The target, a GIY-YIG domain-containing protein from Alphaproteobacteria: MADKPTSAGHVSPPRGLKPHHPTPNYVYLIATCDAGQTRSYVGWTTDLEKRLAAHNAGTGAKSTRGRQWRLIHSEVFKTRGEAMAREYALKKDRSARRALMHAAGLDGGSV

The starting binder, a nanobody numbered sequentially along its chain: QVQLQESGGGLVQAGGSLRLSCAASGSISNFITTDWDRQAPGKQRELVATIFRRGTTYYADSVKGRFTISRDNAKNTVYLQMNSLKPEDTAVYYCNAVRRVRGRISEHYWGQGTQVTVSS

Structure prediction before any mutation:
């Protein structure tokens, strides 16, 4: 299974003994860890660690700047389309987000 | 499924050090994140430190430079080294982890907590 062609003249990435699988697509829920207020954020990404680190470094999303975030929940999908549809659904489902926050031991504050 | 057990808390004077341990009942190599949180009386829990599966770390500003999170996959244990302790570090400290379960879904696990008391 080949990845997308590169801009360097159609050279495929090297293949090792274990083929490179398609990049996973994550939908994730993060919450603030600040004393006094709990907030949540839903996003999608192909690199969960890098994205979470960006949120906490203030280079993630405009709405997540200035706060400390923890991972509450993630889901992985084979395609970007599935992940984007799930991200949209989770952004609209306040009761689902509240349930996930509660299961993670948070008060379920602002979601 | 996965159980987390904190230890290493206690009473220490300001300026002192403690090392907390979070022992897992199973492998920690597949945890997406492992966090140390703390909760002082009457306050909400707050994140203190995170270690990601690939080893990247993050710290709250209030502990940066004083606390170090680390792990030992062979012992299934995550540590929090706390140096230069201050009275405002007094809290119950909890470890928690997120790992993948059921194929595409993750779950969050908490320990029971260990008390840290820093006297002035």
């Amino acid at each position: 299974m080949a990845d997308k062609p590169t801009s360097a003249g159609h050279v495929s990435p090297p293949r090792g003994l274990k083929p490179h699988h398609p990049t996973p697509n994550y939908v994730y829920l993060i919450a603030t860890c600040d004393a006094g207020q709990t907030r949540s954020y839903v996003g999608w990404t192909t690199d969960l660690e890098k994205r979470l680190a960006a949120h906490n470094a203030g280079t993630g999303a405009k709405s997540t700047r200035g706060r400390q975030w923890r991972l509450i929940h993630s889901e992985v999908f084979k395609t970007r389309g599935e992940a984007m549809a799930r991200e949209y659904a989770l952004k609209k489902d306040r009761s689902a987000r509240r349930a996930l926050m509660h299961a993670a031991g948070l008060d379920g504050g602002s979601v | 499924q996965v159980q987390l057990q904190e230890s290493g808390g206690g009473l220490v004077q300001a300026g002192g050090s403690l090392r907390l341990s979070c022992a897992a009942s199973g492998s920690i190599s597949n945890f997406i994140t492992t966090d140390w949180d703390r909760q002082a009386p009457g306050k909400q829990r707050e994140l203190v430190a995170t270690i990601f599966r690939r080893g990247t770390t993050y710290y709250a500003d209030s502990v940066k430079g004083r606390f170090t999170i680390s792990r030992d996959n062979a012992k299934n244990t995550v540590y929090l080294q706390m140096n230069s302790l201050k009275p405002e570090d007094t809290a119950v400290y909890y470890c928690n982890a997120v790992r993948r379960v059921r194929g595409r879904i993750s779950e969050h696990y908490w320990g029971q907590g260990t008390q840290v008391t820093v006297s002035s």

The site spanned the target's strands from Q68 to F77, a helical patch around E49 and L52, and another at A103 and A104. In the starting design, the binder's CDR2 sat against the first patch, CDR3 ran alongside target S74 to V76, and binder D35 and D37 formed salt bridges with target R70. All structures and binding effects here were computed, and none should be taken as an experimental result.

R54D, in the binder's CDR2, likely made a far poorer binder than the starting design, the first incumbent. R54 had formed salt bridges with target D47 and E49, whereas the variant could not be placed reliably on the target. Aspartate put a negative charge beside those acids, so repulsion was the probable cause.

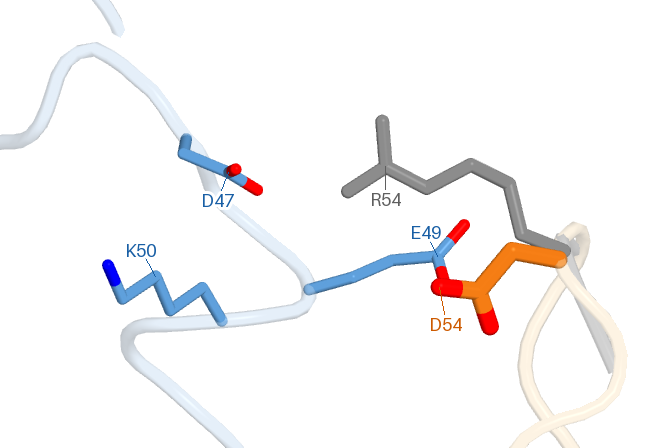
R54D laid onto the earlier design's pose near target D47, E49 and K50, with the old side chain gray, the new one orange and target residues blue. Dashes in these pictures mark polar contacts in a single prediction; a bond that most other predictions lack is treated as absent in the text.

Against the target, the Y58H variant was predicted to perform on par with the incumbent. The CDR2 tyrosine had rested against target N56. Histidine kept that contact and also hydrogen bonded to target Q68, but the extra polar interaction brought no evident benefit.

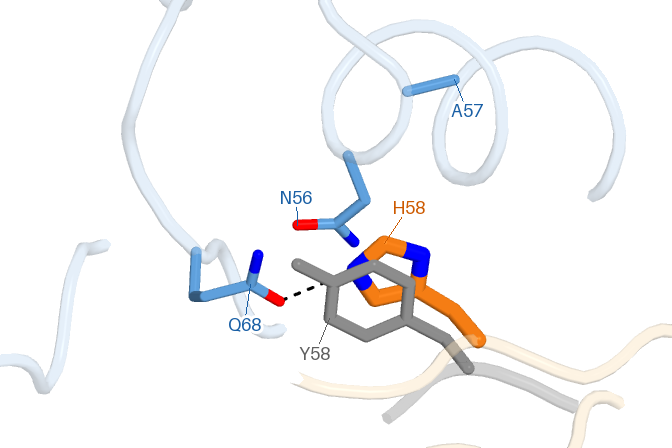
Y58H beside target N56, A57 and Q68.

Following R53H, also in CDR2, the modelled complex showed essentially unchanged binding. R53 had hydrogen bonded to target E49 through its own backbone, while histidine only grazed that residue. Neither the bond nor the arginine's charge seemed to matter much.

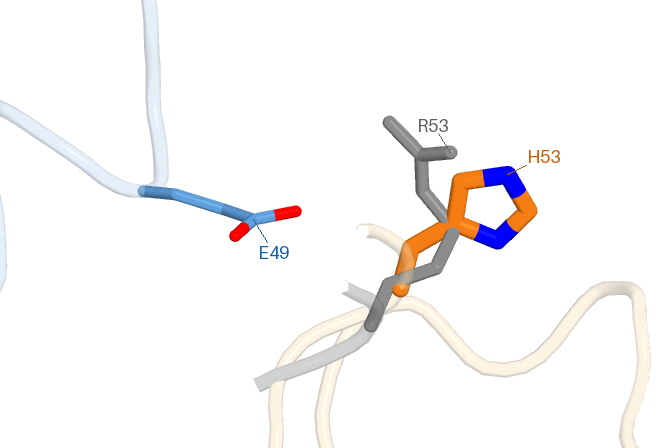
R53H beside target E49.

For S106R, in CDR3, predicted binding was much lower. The serine had paired backbone to backbone with target S74, and its hydroxyl had also bonded to that residue's backbone. With arginine, no dependable pose emerged. A long, charged side chain probably could not fit where the chains ran so close.

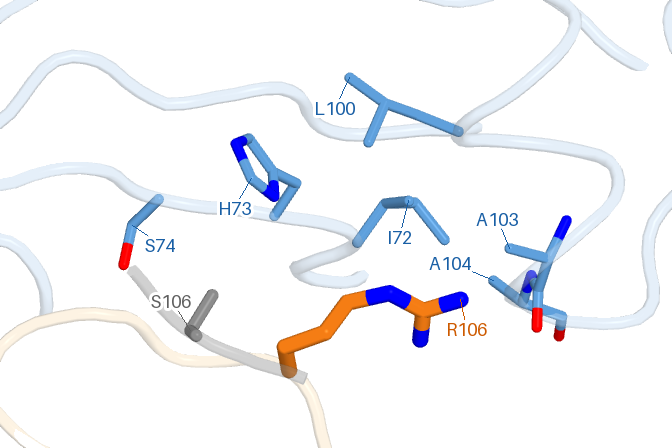
S106R among target I72, H73, S74, L100, A103 and A104.

The V98L variant was predicted to bind much more strongly, and it became the incumbent. This CDR3 valine had touched target L71, and the longer leucine reached I72 as well, plausibly filling a hydrophobic space more completely. Nearby, binder R100 gained a hydrogen bond to the backbone of target S74, binder S106 bonded to target H73, and binder I105 met target E75. Binder I32 and T33 lost contact with target L71, and binder Y58 with target N56, suggesting that the interface had resettled around CDR3.

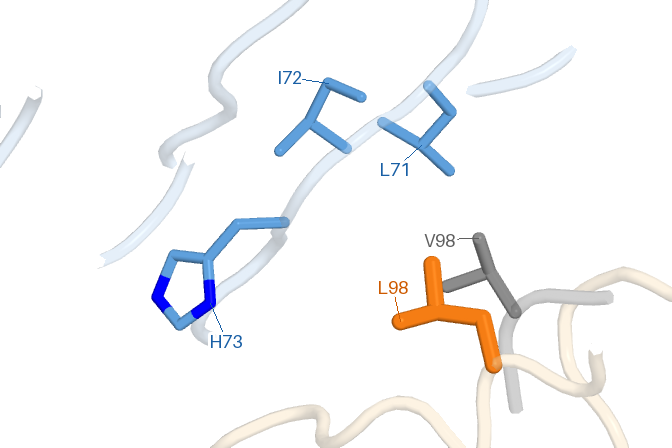
V98L beside target L71, I72 and H73.

H108L, made on the new V98L background, likely gave a far poorer binder. The CDR3 histidine had hydrogen bonded to the backbone of target I72 while nestling against I72, A103 and A104. Leucine retained the contacts with I72 and A104, but lost A103 and could not supply the hydrogen bond. Binder L47 also came away from target R70, and binder R100 lost its bonds to target S74. Hydrophobic bulk alone apparently did not suffice here.

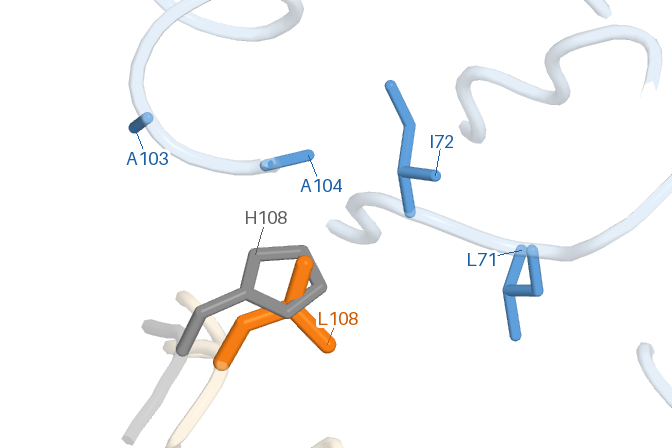
H108L among target L71, I72, A103 and A104.

The F52K variant performed far worse than the incumbent in the predictions. The CDR2 phenylalanine had lain against target E49 and L52, and lysine kept only E49. A positive charge might have looked attractive beside a glutamate, but no salt bridge appeared, and giving up the ring's hydrophobic contact with target L52 was probably costly.

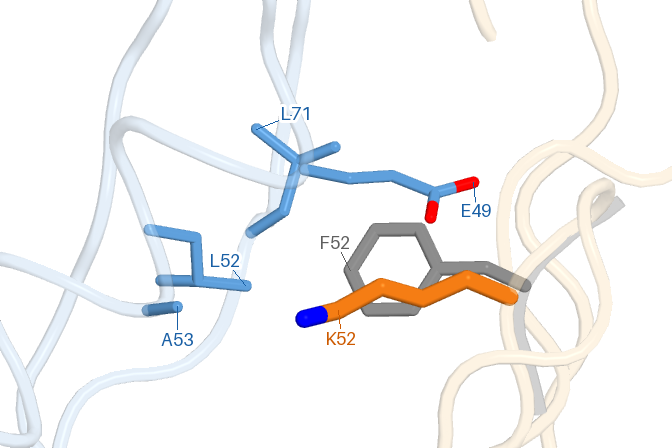
F52K near target E49, L52, A53 and L71.

Following D35Y, in CDR1, the complex showed impaired predicted binding. The aspartate's salt bridge to target R70 gave way to a tyrosine that leaned on R70 and hydrogen bonded to the backbone of target L71. Binder N96 gained a bond to R70, among other shifts, while binder R100 and I105 lost interactions with target S74 and E75. The new contacts apparently did not compensate for the charge pair.

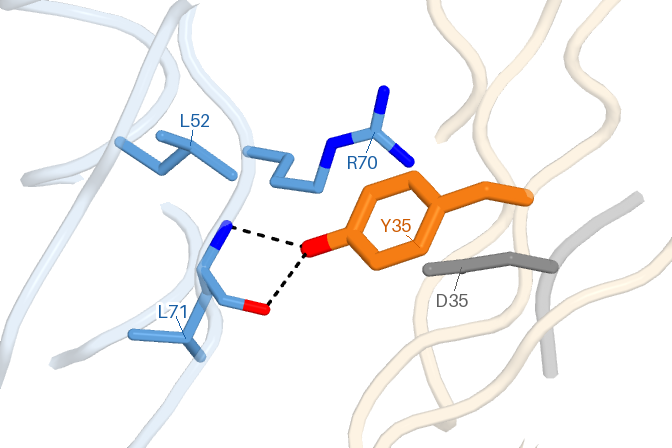
D35Y near target L52, R70 and L71.

For G103V, computed binding was much lower. Glycine and valine alike only brushed target V76, so the direct contacts did not explain the drop. Binder R100 and I105 did lose interactions with target S74 and E75. Glycine allows backbone angles that branched valine resists, so the substitution may have distorted the CDR3 loop.

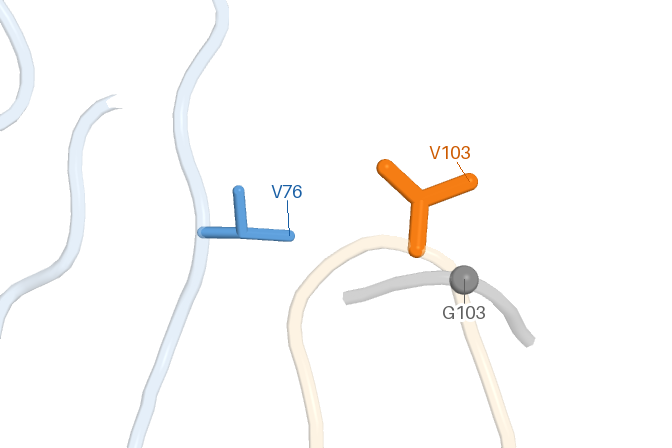
G103V beside target V76.

The R54A variant was expected to bind about as strongly as the incumbent. Alanine gave up the salt bridges to target D47 and E49, leaving a hydrogen bond from its backbone to E49. Set beside R54D, this suggested that the bridges were dispensable and that the earlier harm had come from adding a negative charge.

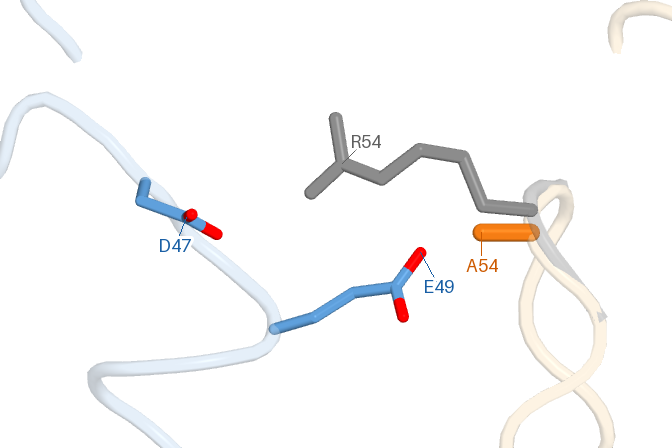
R54A beside target D47 and E49.

T56R in the binder's CDR2 was likely on par with the incumbent. Threonine had hydrogen bonded to target E49, whereas arginine simply lay against it without forming a salt bridge. Once again, offering this glutamate a positive charge brought no predicted reward.

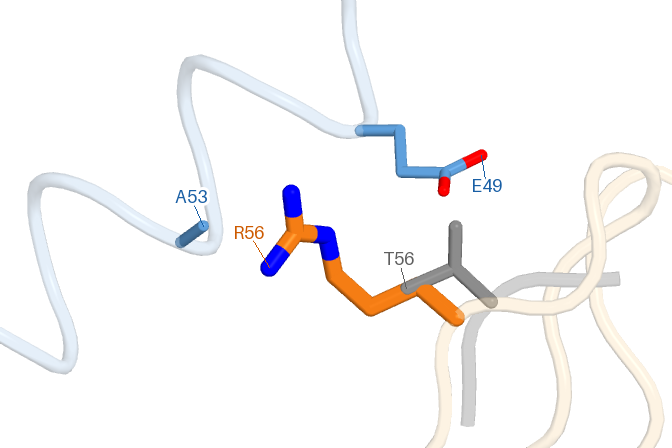
T56R near target E49 and A53.

Against the target, the H108Y variant was computed to perform far worse than the incumbent. Tyrosine still touched target I72 and A104 and found a hydrogen bond to target R70. Like leucine, however, it lost both the bond to the I72 backbone and the contact with target A103, and binder L47 and R100 suffered the same losses as before. The position seemed to need histidine's particular combination of a compact ring and a well-placed polar nitrogen.

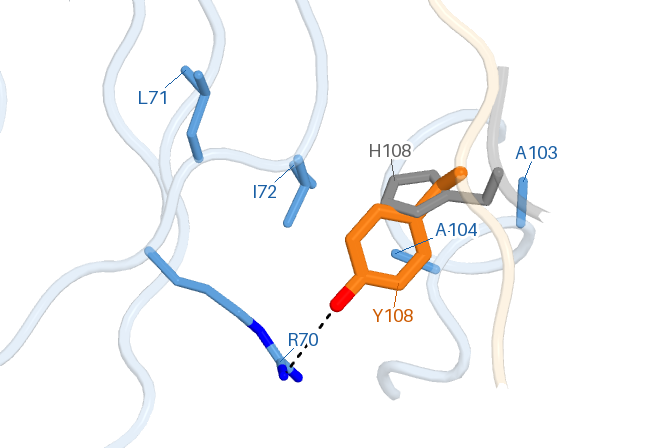
H108Y among target R70, L71, I72, A103 and A104.

Following R104V, in CDR3, predicted binding was effectively unchanged. Valine lost the arginine's contact with target F77 but preserved the backbone pairing with target V76. This position probably contributed mainly through its main chain, which would explain why such different side chains served equally well.

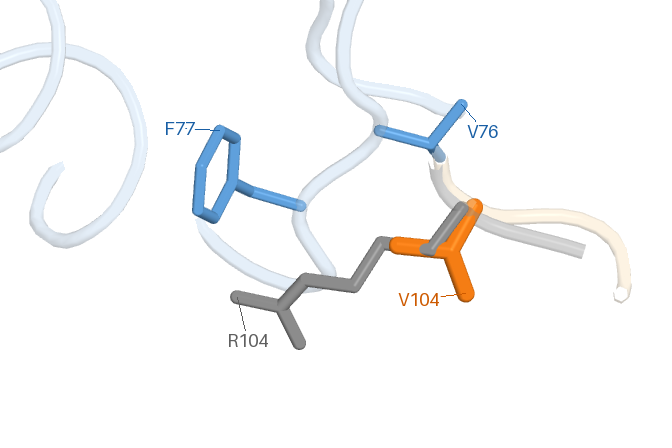
R104V beside target V76 and F77.

For R100N, also in CDR3, modelled binding held steady. Arginine had hydrogen bonded to the side chain and backbone of target S74 and rested on target V76, while the shorter asparagine hardly reached either. Those bonds therefore seemed to add little, and their disappearance in earlier variants was more likely a symptom than the cause of weaker predicted binding.

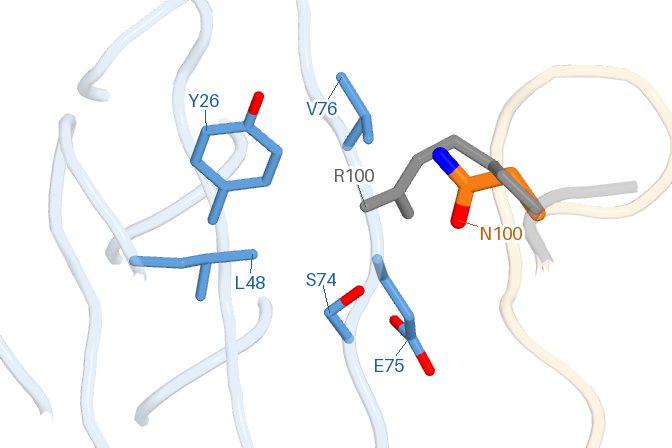
R100N near target Y26, L48, S74, E75 and V76.

The Y58I variant was predicted to bind more strongly than the incumbent, and it took over, carrying V98L/Y58I forward. By this stage the tyrosine had been hydrogen bonding to target Q68. Isoleucine turned instead to target L52, and the backbone of neighbouring binder Y59 picked up a bond to Q68. Binder R100 also met target Y26, while binder H108 lost some packing with target I72. The gain plausibly came from adding hydrophobic contact at target L52 while keeping Q68 engaged.

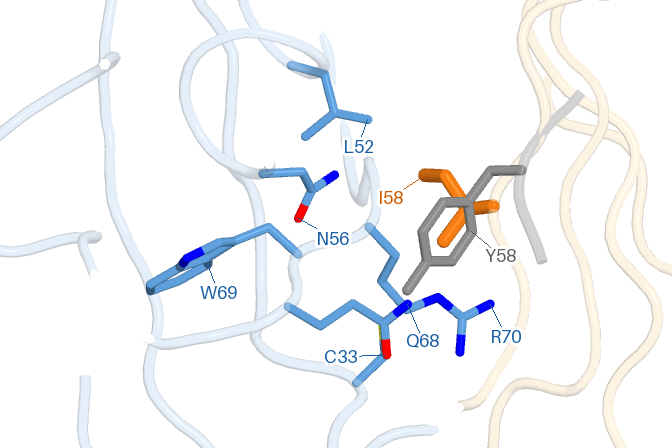
Y58I among target C33, L52, N56, Q68, W69 and R70.

S106Y in the binder likely made it far poorer than the incumbent. Tyrosine kept the backbone pairing with target S74 and spread across target Y26, S74 and V76, but the serine's side-chain bonds to H73 and the S74 backbone were gone. Binder R100 also lost its interactions with target Y26 and S74. Together with S106R, this pointed to a spot suited to a small hydrogen-bonding residue, where extra contact surface was no replacement.

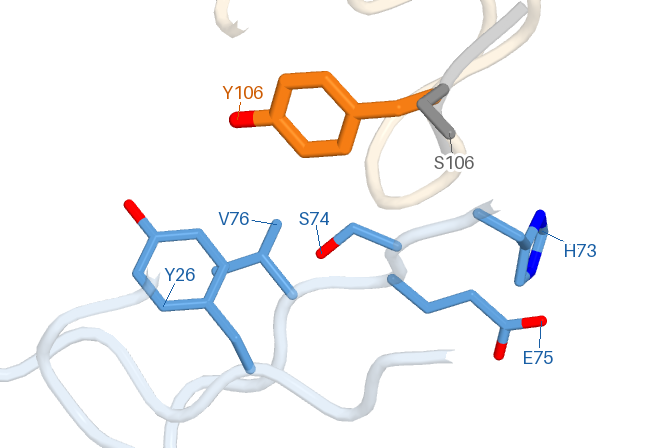
S106Y near target Y26, H73, S74, E75 and V76.

The I58N variant was predicted to perform worse than the incumbent. Asparagine left target L52 for target N56, and binder F52 lost its contact with target L71. Tyrosine, histidine and asparagine had all favored the polar N56 or Q68, and only isoleucine had engaged L52, which supported a hydrophobic explanation for its advantage.

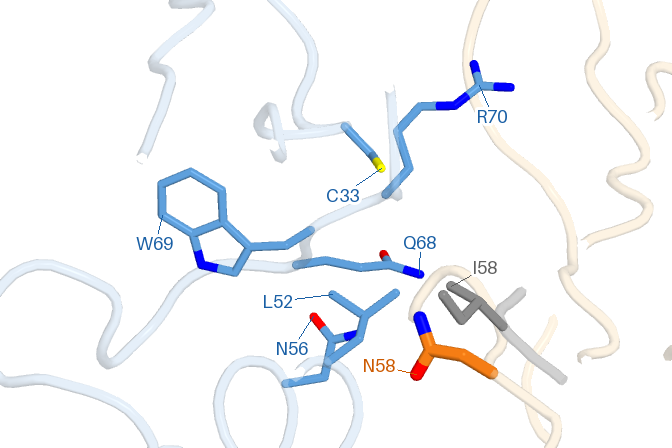
I58N among target C33, L52, N56, Q68, W69 and R70.

Following R100Y, the complex showed improved predicted binding, and this variant became the incumbent. Tyrosine kept the arginine's contacts with target Y26 and V76 and a hydrogen bond to S74, though not the one to its backbone. Both the new ring and binder S106 now also pressed against target S74. Since asparagine had matched arginine, the benefit probably came from covering this patch with a broad, rigid aromatic ring.

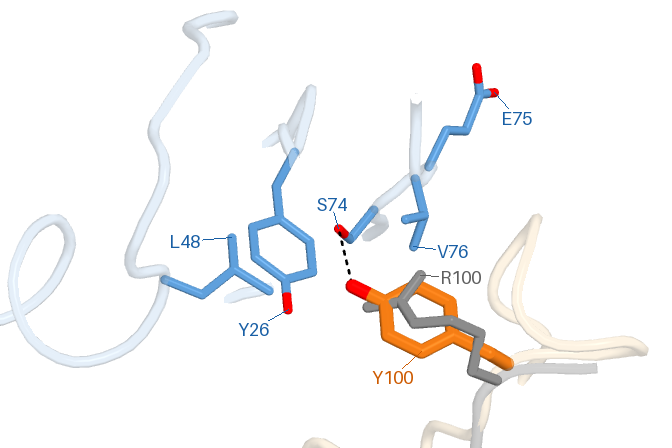
R100Y near target Y26, L48, S74, E75 and V76.

The best design overall was Y58I/V98L/R100Y, with a confidently modelled interface and predicted binding far better than that of the start.

Its sequence: QVQLQESGGGLVQAGGSLRLSCAASGSISNFITTDWDRQAPGKQRELVATIFRRGTTIYADSVKGRFTISRDNAKNTVYLQMNSLKPEDTAVYYCNALRYVRGRISEHYWGQGTQVTVSS

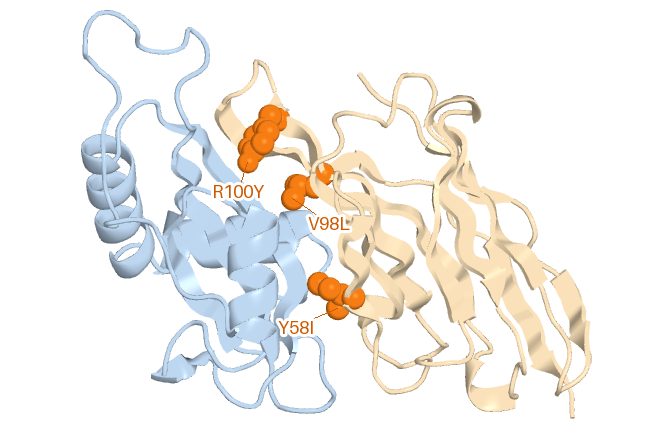
The whole final complex, with the target pale blue, the binder pale orange and the side chains that differ from the start as orange spheres.

The predictions favored a binder that laid CDR3 along the target's strand from L71 to V76 and covered the hydrophobic residues nearby. On the binder, that meant leucine at 98 against target L71, tyrosine at 100 over target Y26 and V76, and phenylalanine at 52 with isoleucine at 58 around target L52. The polar positions to keep were the small serine at 106 for target H73 and S74, histidine at 108 for the backbone of target I72, and aspartate at 35 for target R70. Glycine at binder 103 appeared to support the loop's shape. Binder positions 53, 56 and 104 tolerated the replacements tried, and 54 accepted alanine.

The changes to avoid, by the same predictions, were a negative charge facing target D47 and E49, bulk at binder 106, leucine or tyrosine at 108, valine at 103, loss of the acid at 35, and charged or polar side chains in place of the hydrophobic ones covering target L52.